User: A tryptophan sits on a loop between a helix and a strand of this Haloferacales GTPase, with acidic residues on either side. What does a nanobody need to bind there?

Target: MLLTDTVGFISDLPHWLVESFQSTLDSVYHADLVLLVVDASEPIKEMREKLVTSHDTLRDRNEAPLLTVFNKTDLIDDAELDEKRAALSGIAPNPIAVSGKTGDSVDQLRERVEAELPDWETERLVVPMADETMSLVSWVHDHAYVDTESYGSEQVILEFEARPAIIEQARARAADLTPVESA

Starting nanobody: QVQLVESGGGLVQAGDSLRLSCAASGRAFRHHNYGWFRQALGKEREFVAVIGRLFGTTYYTDSVKGRFTISRDNAKNTVYLQMNSLKPEDTAVYYCARTRRIRPGSIPNPSQVDYWGQGTQVTVSS

This is the structural model for those sequences.
Amino acid sequence: MLLTDTVGFISDLPHWLVESFQSTLDSVYHADLVLLVVDASEPIKEMREKLVTSHDTLRDRNEAPLLTVFNKTDLIDDAELDEKRAALSGIAPNPIAVSGKTGDSVDQLRERVEAELPDWETERLVVPMADETMSLVSWVHDHAYVDTESYGSEQVILEFEARPAIIEQARARAADLTPVESA
Amino acid sequence: QVQLVESGGGLVQAGDSLRLSCAASGRAFRHHNYGWFRQALGKEREFVAVIGRLFGTTYYTDSVKGRFTISRDNAKNTVYLQMNSLKPEDTAVYYCARTRRIRPGSIPNPSQVDYWGQGTQVTVSS
Repeated sequence: MLLTDTVGFISDLPHWLVESFQSTLDSVYHADLVLLVVDASEPIKEMREKLVTSHDTLRDRNEAPLLTVFNKTDLIDDAELDEKRAALSGIAPNPIAVSGKTGDSVDQLRERVEAELPDWETERLVVPMADETMSLVSWVHDHAYVDTESYGSEQVILEFEARPAIIEQARARAADLTPVESA
Repeated sequence: QVQLVESGGGLVQAGDSLRLSCAASGRAFRHHNYGWFRQALGKEREFVAVIGRLFGTTYYTDSVKGRFTISRDNAKNTVYLQMNSLKPEDTAVYYCARTRRIRPGSIPNPSQVDYWGQGTQVTVSS
């Protein structure tokens, strides 16, 4: 399991942070942010291989933003860290460096995680009653917190909360329904 | 629609304490940041305190640091403001707010608020 394997190398991060984040992201449909942790004391080649493998595993299954965390940065100097950030920037843009030696590293990770979490939005979606409409309704229930739903003879109205990427997908799916005939 | 309902305001003497509560509707409470703003008579609405959604990171306006404490209870969908050592200058209508962002060194402004409560009056007499 990708996060489990990567998190297994977070021995220097507080367990409460890992558990709190994993508890929040256990549901695939409700994940807000995914942390991808790699050991920065490893050679670049090995770091790249782990990053590529992790991205391949997440492909098409992960809708949440991804934050790459370089762990064990206390074992390398700043020049080596800068080299690794540059060499891996294509697959790991703007990674956060953490170390087990300083409390500042933990506080900085917390701040970065809160800054990277998407703002959730409230959406009201009005869709025509069509053959595909109930698939859309089911999809919204699977990916969002539905506050209200109303079924009329001609339309369905959903009010829900979700992150922006889910709202964009819901709108796109709604737009793909059979168009409402104009008079 | 998300609704925010404040309670706990009132008339007190300088030096007293009050605890404000804000009950939020909806199922996504834990995914949002919440704060308190206040508006004194004839003044613009100003930031008081904010609390983050994941780690409970808090920020306060300078005039209330050390006296006010914001907290949240995700199980009850409730945000609190404990106000100690109240001063007449704290007299205002206090508004609960759902805010969009928390960044170190940045103060949420009213334009970043998604939803406001109706407000609760706090009056601190000399």

Model: Every structure and outcome here is a computed prediction, with no assay behind it. Numbering runs sequentially along each chain, without an antibody scheme. Each mutant builds on the baseline, the best design so far.

User: Is the H32L/Y115G mutant a weaker or stronger partner for the target?

Model: Much weaker, the predictions say, with no reliable pose. In CDR1, H32 lies against the target's W120 and hydrogen-bonds to its E161, a bond leucine cannot make. That may be the cost, though Y115 in CDR3 also changes.

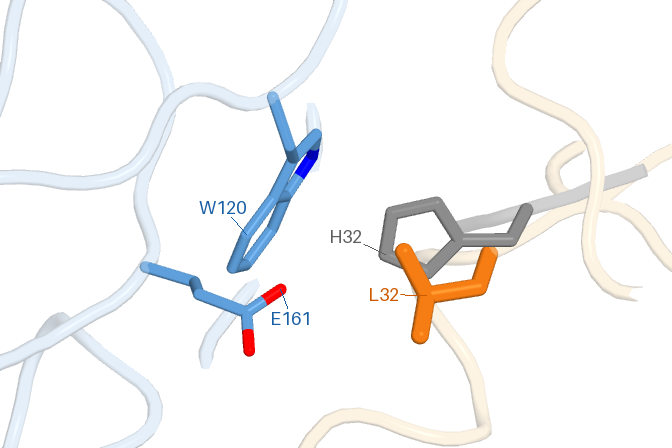
H32L beside the target's W120 and E161, with the old side chain gray, the new one orange and target residues blue. Only one of the repeated predictions is pictured each time, with dashes for its possible hydrogen bonds; a bond that most other predictions lack is treated as absent in the text.

User: If built, would L54R/F55Y in CDR2 beat the baseline?

Model: Probably not; they are predicted to be about even. R54 gains a hydrogen bond to the target's D5 backbone. Y55 keeps phenylalanine's packing on the target's R110 and V113, suggesting either ring fits. Neither substitution is kept.

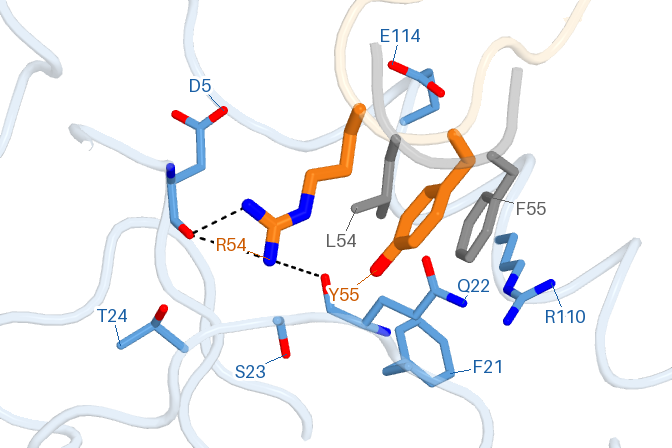
L54R and F55Y near the target's D5, F21, R110 and E114.

User: Could you check whether G26S/R30Y/R53K/R101N gives the target a stronger partner?

Model: Yes, a stronger one, as modelled. In CDR1, S26 adds a hydrogen bond to the target's E161, while Y30 gives up one to its Y145. K53 in CDR2 forms a salt bridge with the target's D119. N101 in CDR3 trades its own bridge there for hydrogen bonds to the target's A115 and L117 backbone, which suit an amide. All four enter the baseline, with the credit unresolved.

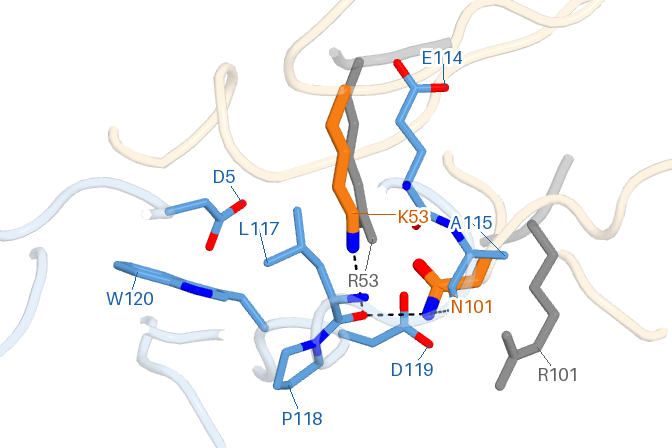
R101N and R53K by the target's A115, L117 and D119.

User: How does A28Y/H32K in CDR1 look for binding?

Model: Poor; predicted binding deteriorates. Both positions stop packing on the target's W120. K32 gains a salt bridge to the target's E161, but the binder's S26 and R98 lose their bonds to it, so the new charge may merely displace existing partners.

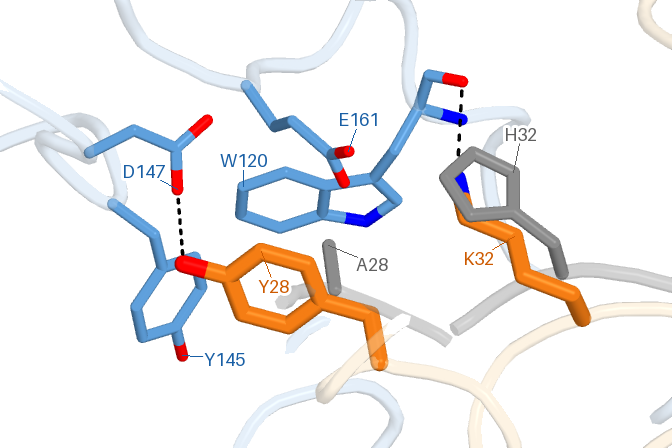
A28Y and H32K among the target's W120, Y145 and E161.

User: Judge A28D/K53P/L54I/Y59Q: does binding drop?

Model: Yes, steeply in the prediction, and no convincing pose emerges. D28 would put a negative charge beside the target's E161, and P53 cannot reproduce lysine's bridge to its D119. Either could be responsible, as could the other two substitutions.

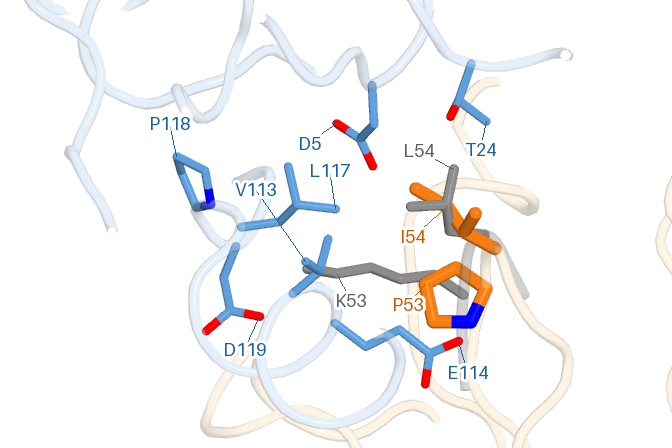
L54I and K53P laid onto the earlier pose, near the target's L117 and D119.

User: Is L54A/Y115R a weaker or stronger partner?

Model: Stronger, by prediction, and both join the baseline. A54 sheds leucine's packing on the target's T24 and L117. R115 loses tyrosine's hydrogen bond to the target's T122, while the binder's R98 gains one. The contacts leave the improvement unexplained, though bulk at 54 seems dispensable.

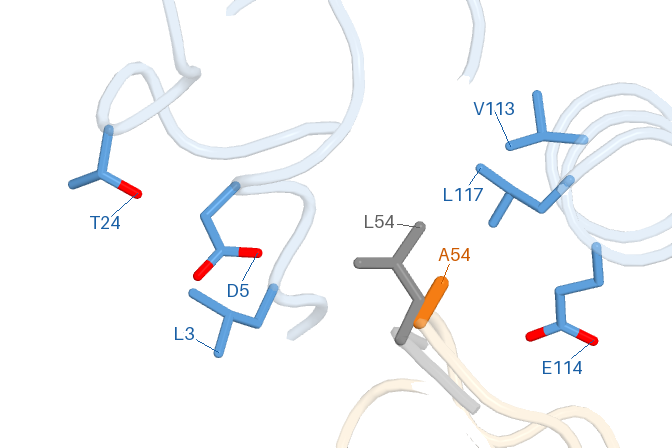
L54A near the target's T24, E114 and L117.

User: Would G52K/F55T/Y59K/N101G outdo the baseline?

Model: Probably not; it is expected to fall far short. K52 gains a salt bridge to the target's E114, but the binder's G56 and T57 lose their backbone bonds to that glutamate. T55 no longer reaches the target's V113, and G101 drops the bonds to its A115 and L117. One new charge pair apparently cannot replace this network.

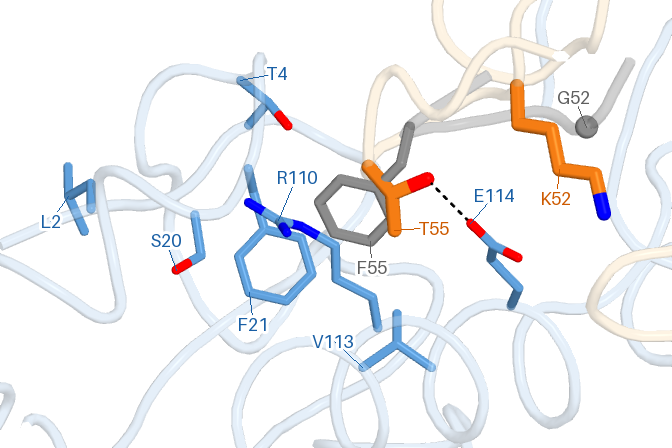
F55T and G52K near the target's F21, V113 and E114.

User: Does I102V/R103P in CDR3 give the target a stronger partner?

Model: Yes, a stronger one is predicted, so both carry forward. Position 102 only grazes the target's A115, and 103 makes no lasting contact, before or after. Elsewhere, the binder's Y59 and K53 gain hydrogen bonds to the target's E111 and L117 backbone, respectively. Proline may stiffen the loop favorably, but that is an inference.

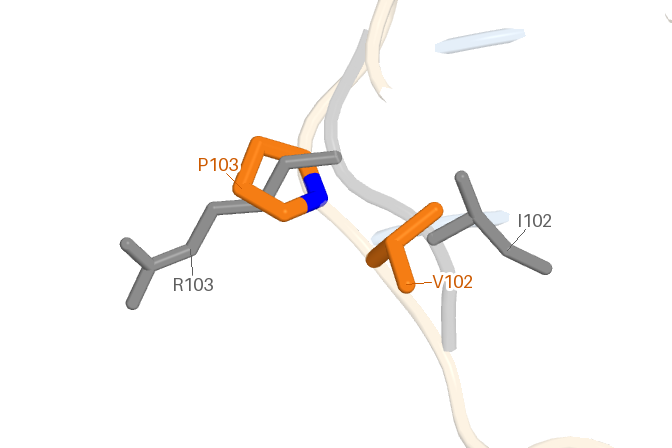
I102V and R103P, with no target residue close enough to draw.

User: What is the outlook for A54N/G56S?

Model: Very poor; modelled binding falls sharply. Position 54 stays peripheral, but S56 loses glycine's backbone bond to the target's E114, and the binder's T57 loses its own. This stretch of CDR2 may need a backbone shape that glycine adopts most easily.

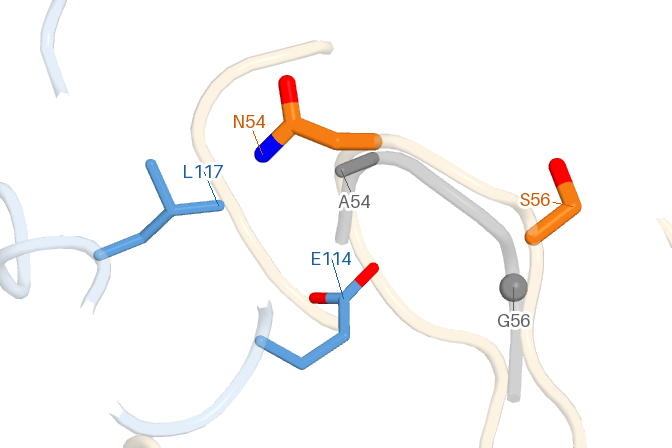
A54N and G56S beside the target's E114 and L117.

User: Judge G52R/R100Q: does binding fall?

Model: No, it holds roughly steady in the prediction, and the baseline stays. R52 adds packing on the target's E114, while Q100 gives up a salt bridge to its E121. Either both matter little or they cancel.

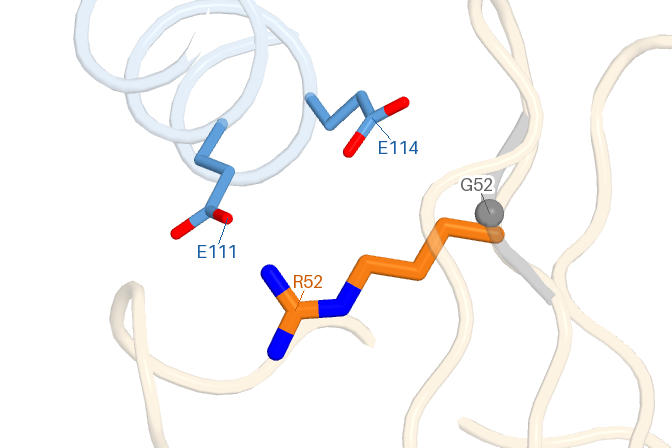
G52R near the target's E111 and E114.

User: Is S26H/K53L a weaker or stronger partner?

Model: Far weaker, it appears from the modelling, which finds no dependable pose. S26 hydrogen-bonds to the target's E161, where histidine may fit badly. K53 bonds to the target's L117 and P118 backbone and pairs with its D119; leucine's side chain can do neither.

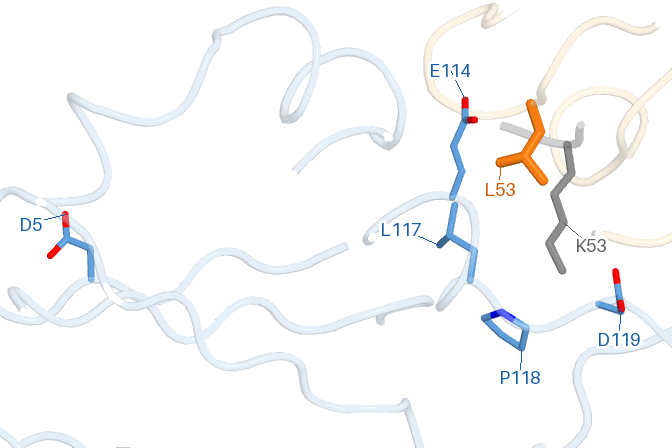
K53L by the target's L117, P118 and D119.

User: Assuming A28E/R115E were built, would it beat the baseline?

Model: Probably not; it is predicted to trail badly, without a credible pose. A28 nestles against the target's W120, Y145 and E161, and R115 now hydrogen-bonds to its T122. Two added carboxylates are plausibly repelled by this acidic surface.

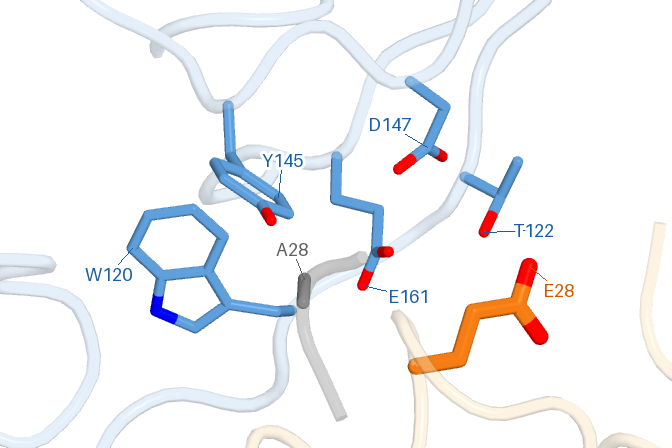
A28E among the target's W120, Y145 and E161.

User: Could you check whether Y30K/T57H makes a stronger partner?

Model: No, a much weaker one, as computed. K30 gains a salt bridge to the target's D5. However, threonine at 57 packs on the target's E111 and holds its E114 through both backbone and hydroxyl, whereas histidine merely brushes E114. That loss probably outweighs the bridge.

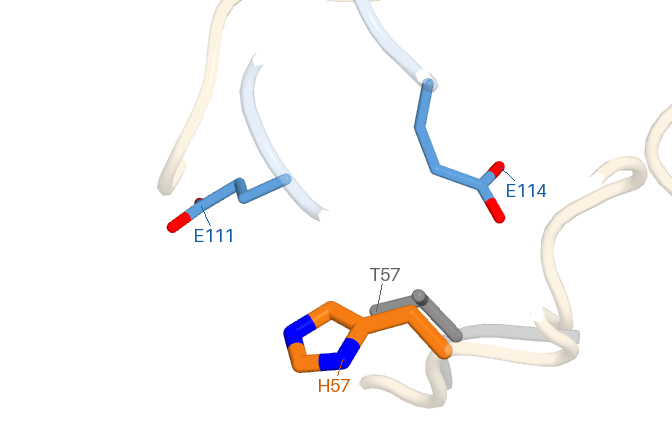
T57H beside the target's E111 and E114.

User: How does G56Q/R100N look for binding?

Model: Poor; predicted binding deteriorates greatly. Q56 loses touch with the target, and the binder's T57 loses both bonds to the target's E114. N100 forfeits the bridge to the target's E121, but the R100Q mutant tolerates that loss, so suspicion falls on 56.

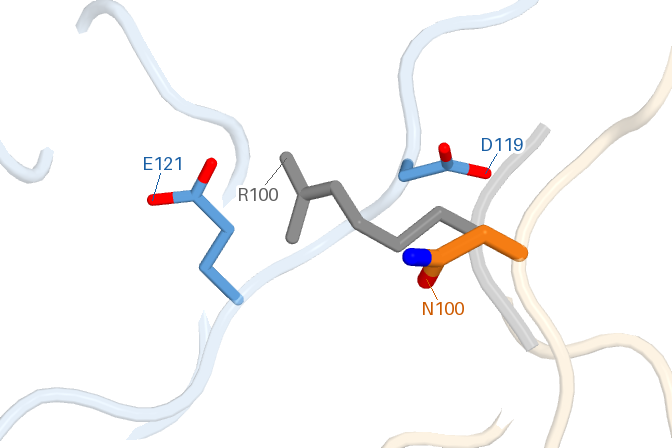
R100N near the target's D119 and E121.

User: Judge Y30I/F55P/Y59H/R100W: does binding drop?

Model: Yes, heavily by prediction, with no trustworthy pose. F55 packs against the target's F21, R110, V113 and E114, and bonds to E114 through its backbone. Proline lacks both the aromatic ring and the backbone NH, making it a likely culprit among the four.

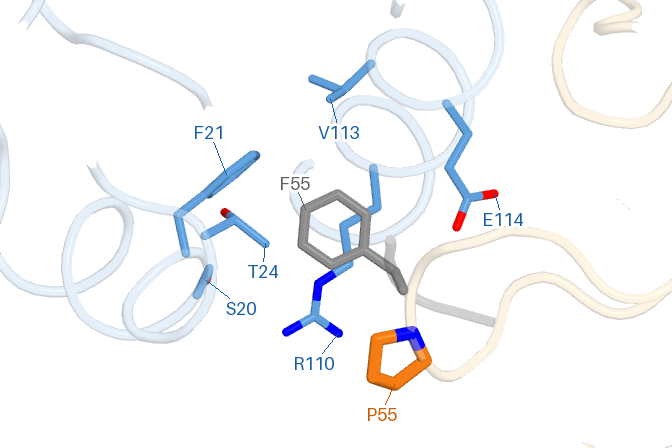
F55P laid onto the earlier pose, near the target's F21, R110, V113 and E114.

User: Is Y30R/G56R/T57E/R98K a weaker or stronger partner?

Model: Much weaker, as modelled. R30 reaches the target's D5 and E57 pairs with its R110, but positions 55, 56 and 57 all lose their hydrogen bonds to its E114. K98 also loses arginine's bonds to the target's T122 and E161, perhaps because lysine cannot span both.

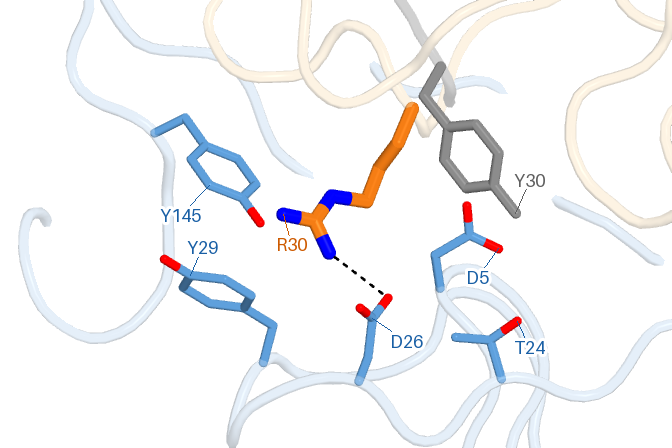
Y30R near the target's D5, T24 and Y145.

User: Would S26R/F55I/G56W/Y59R outdo the baseline?

Model: Probably not; it is expected to fall far short, and no pose is reliable. These substitutions replace residues that hydrogen-bond to the target's E161, E114 and E111. Tryptophan at 56 may crowd CDR2, though nothing isolates its effect.

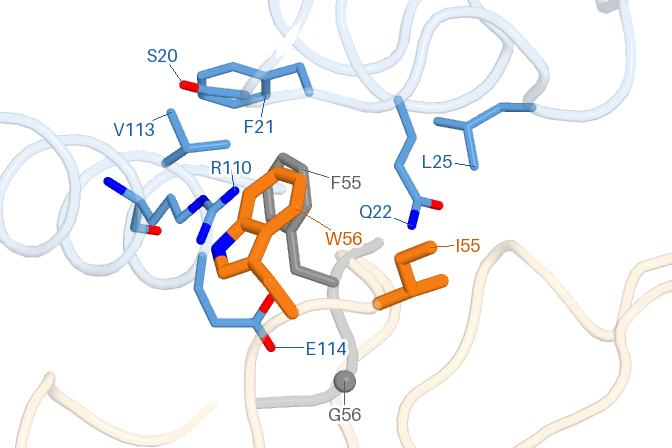
F55I and G56W near the target's F21, V113 and E114.

User: Which design comes out best, and what does this target want?

Model: The best carries G26S, R30Y, R53K, L54A, R101N, I102V, R103P and Y115R. Its predicted binding is far better than the start's, with moderate confidence in the interface.

Final nanobody: QVQLVESGGGLVQAGDSLRLSCAASSRAFYHHNYGWFRQALGKEREFVAVIGKAFGTTYYTDSVKGRFTISRDNAKNTVYLQMNSLKPEDTAVYYCARTRNVPPGSIPNPSQVDRWGQGTQVTVSS

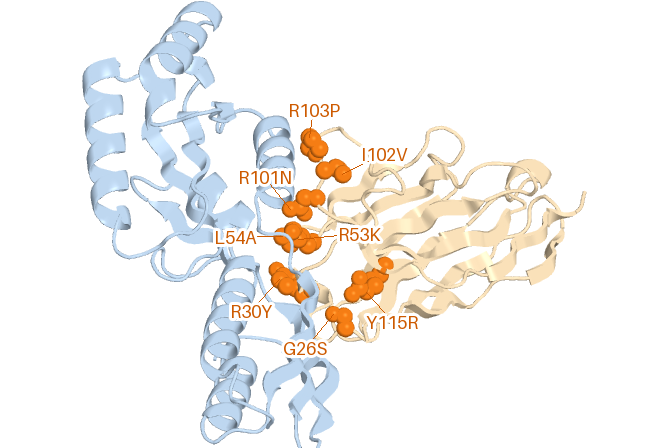
The final complex, with the target pale blue, the binder pale orange and side chains that differ from the start as orange spheres.

The predictions favor a CDR2 that cradles the target's helical E114, with an aromatic ring at 55, glycine at 56 and threonine at 57, plus Y59 bonding to the target's E111. Along the target's A115–D119 stretch, they favor the binder's K53 and N101, which satisfy exposed backbone groups and the aspartate. Around the target's W120, Y145 and E161, they favor a small residue at 28, histidine at 32, and S26 and R98 as hydrogen-bond donors. In CDR3, the V102/P103 pair helps despite scarcely meeting the target.

They disfavor acidic residues at 28, any tested side chain at 56, proline or leucine at 53, and new salt bridges gained at the expense of established hydrogen bonds. Since every mutant combines substitutions, each single-position preference remains an inference.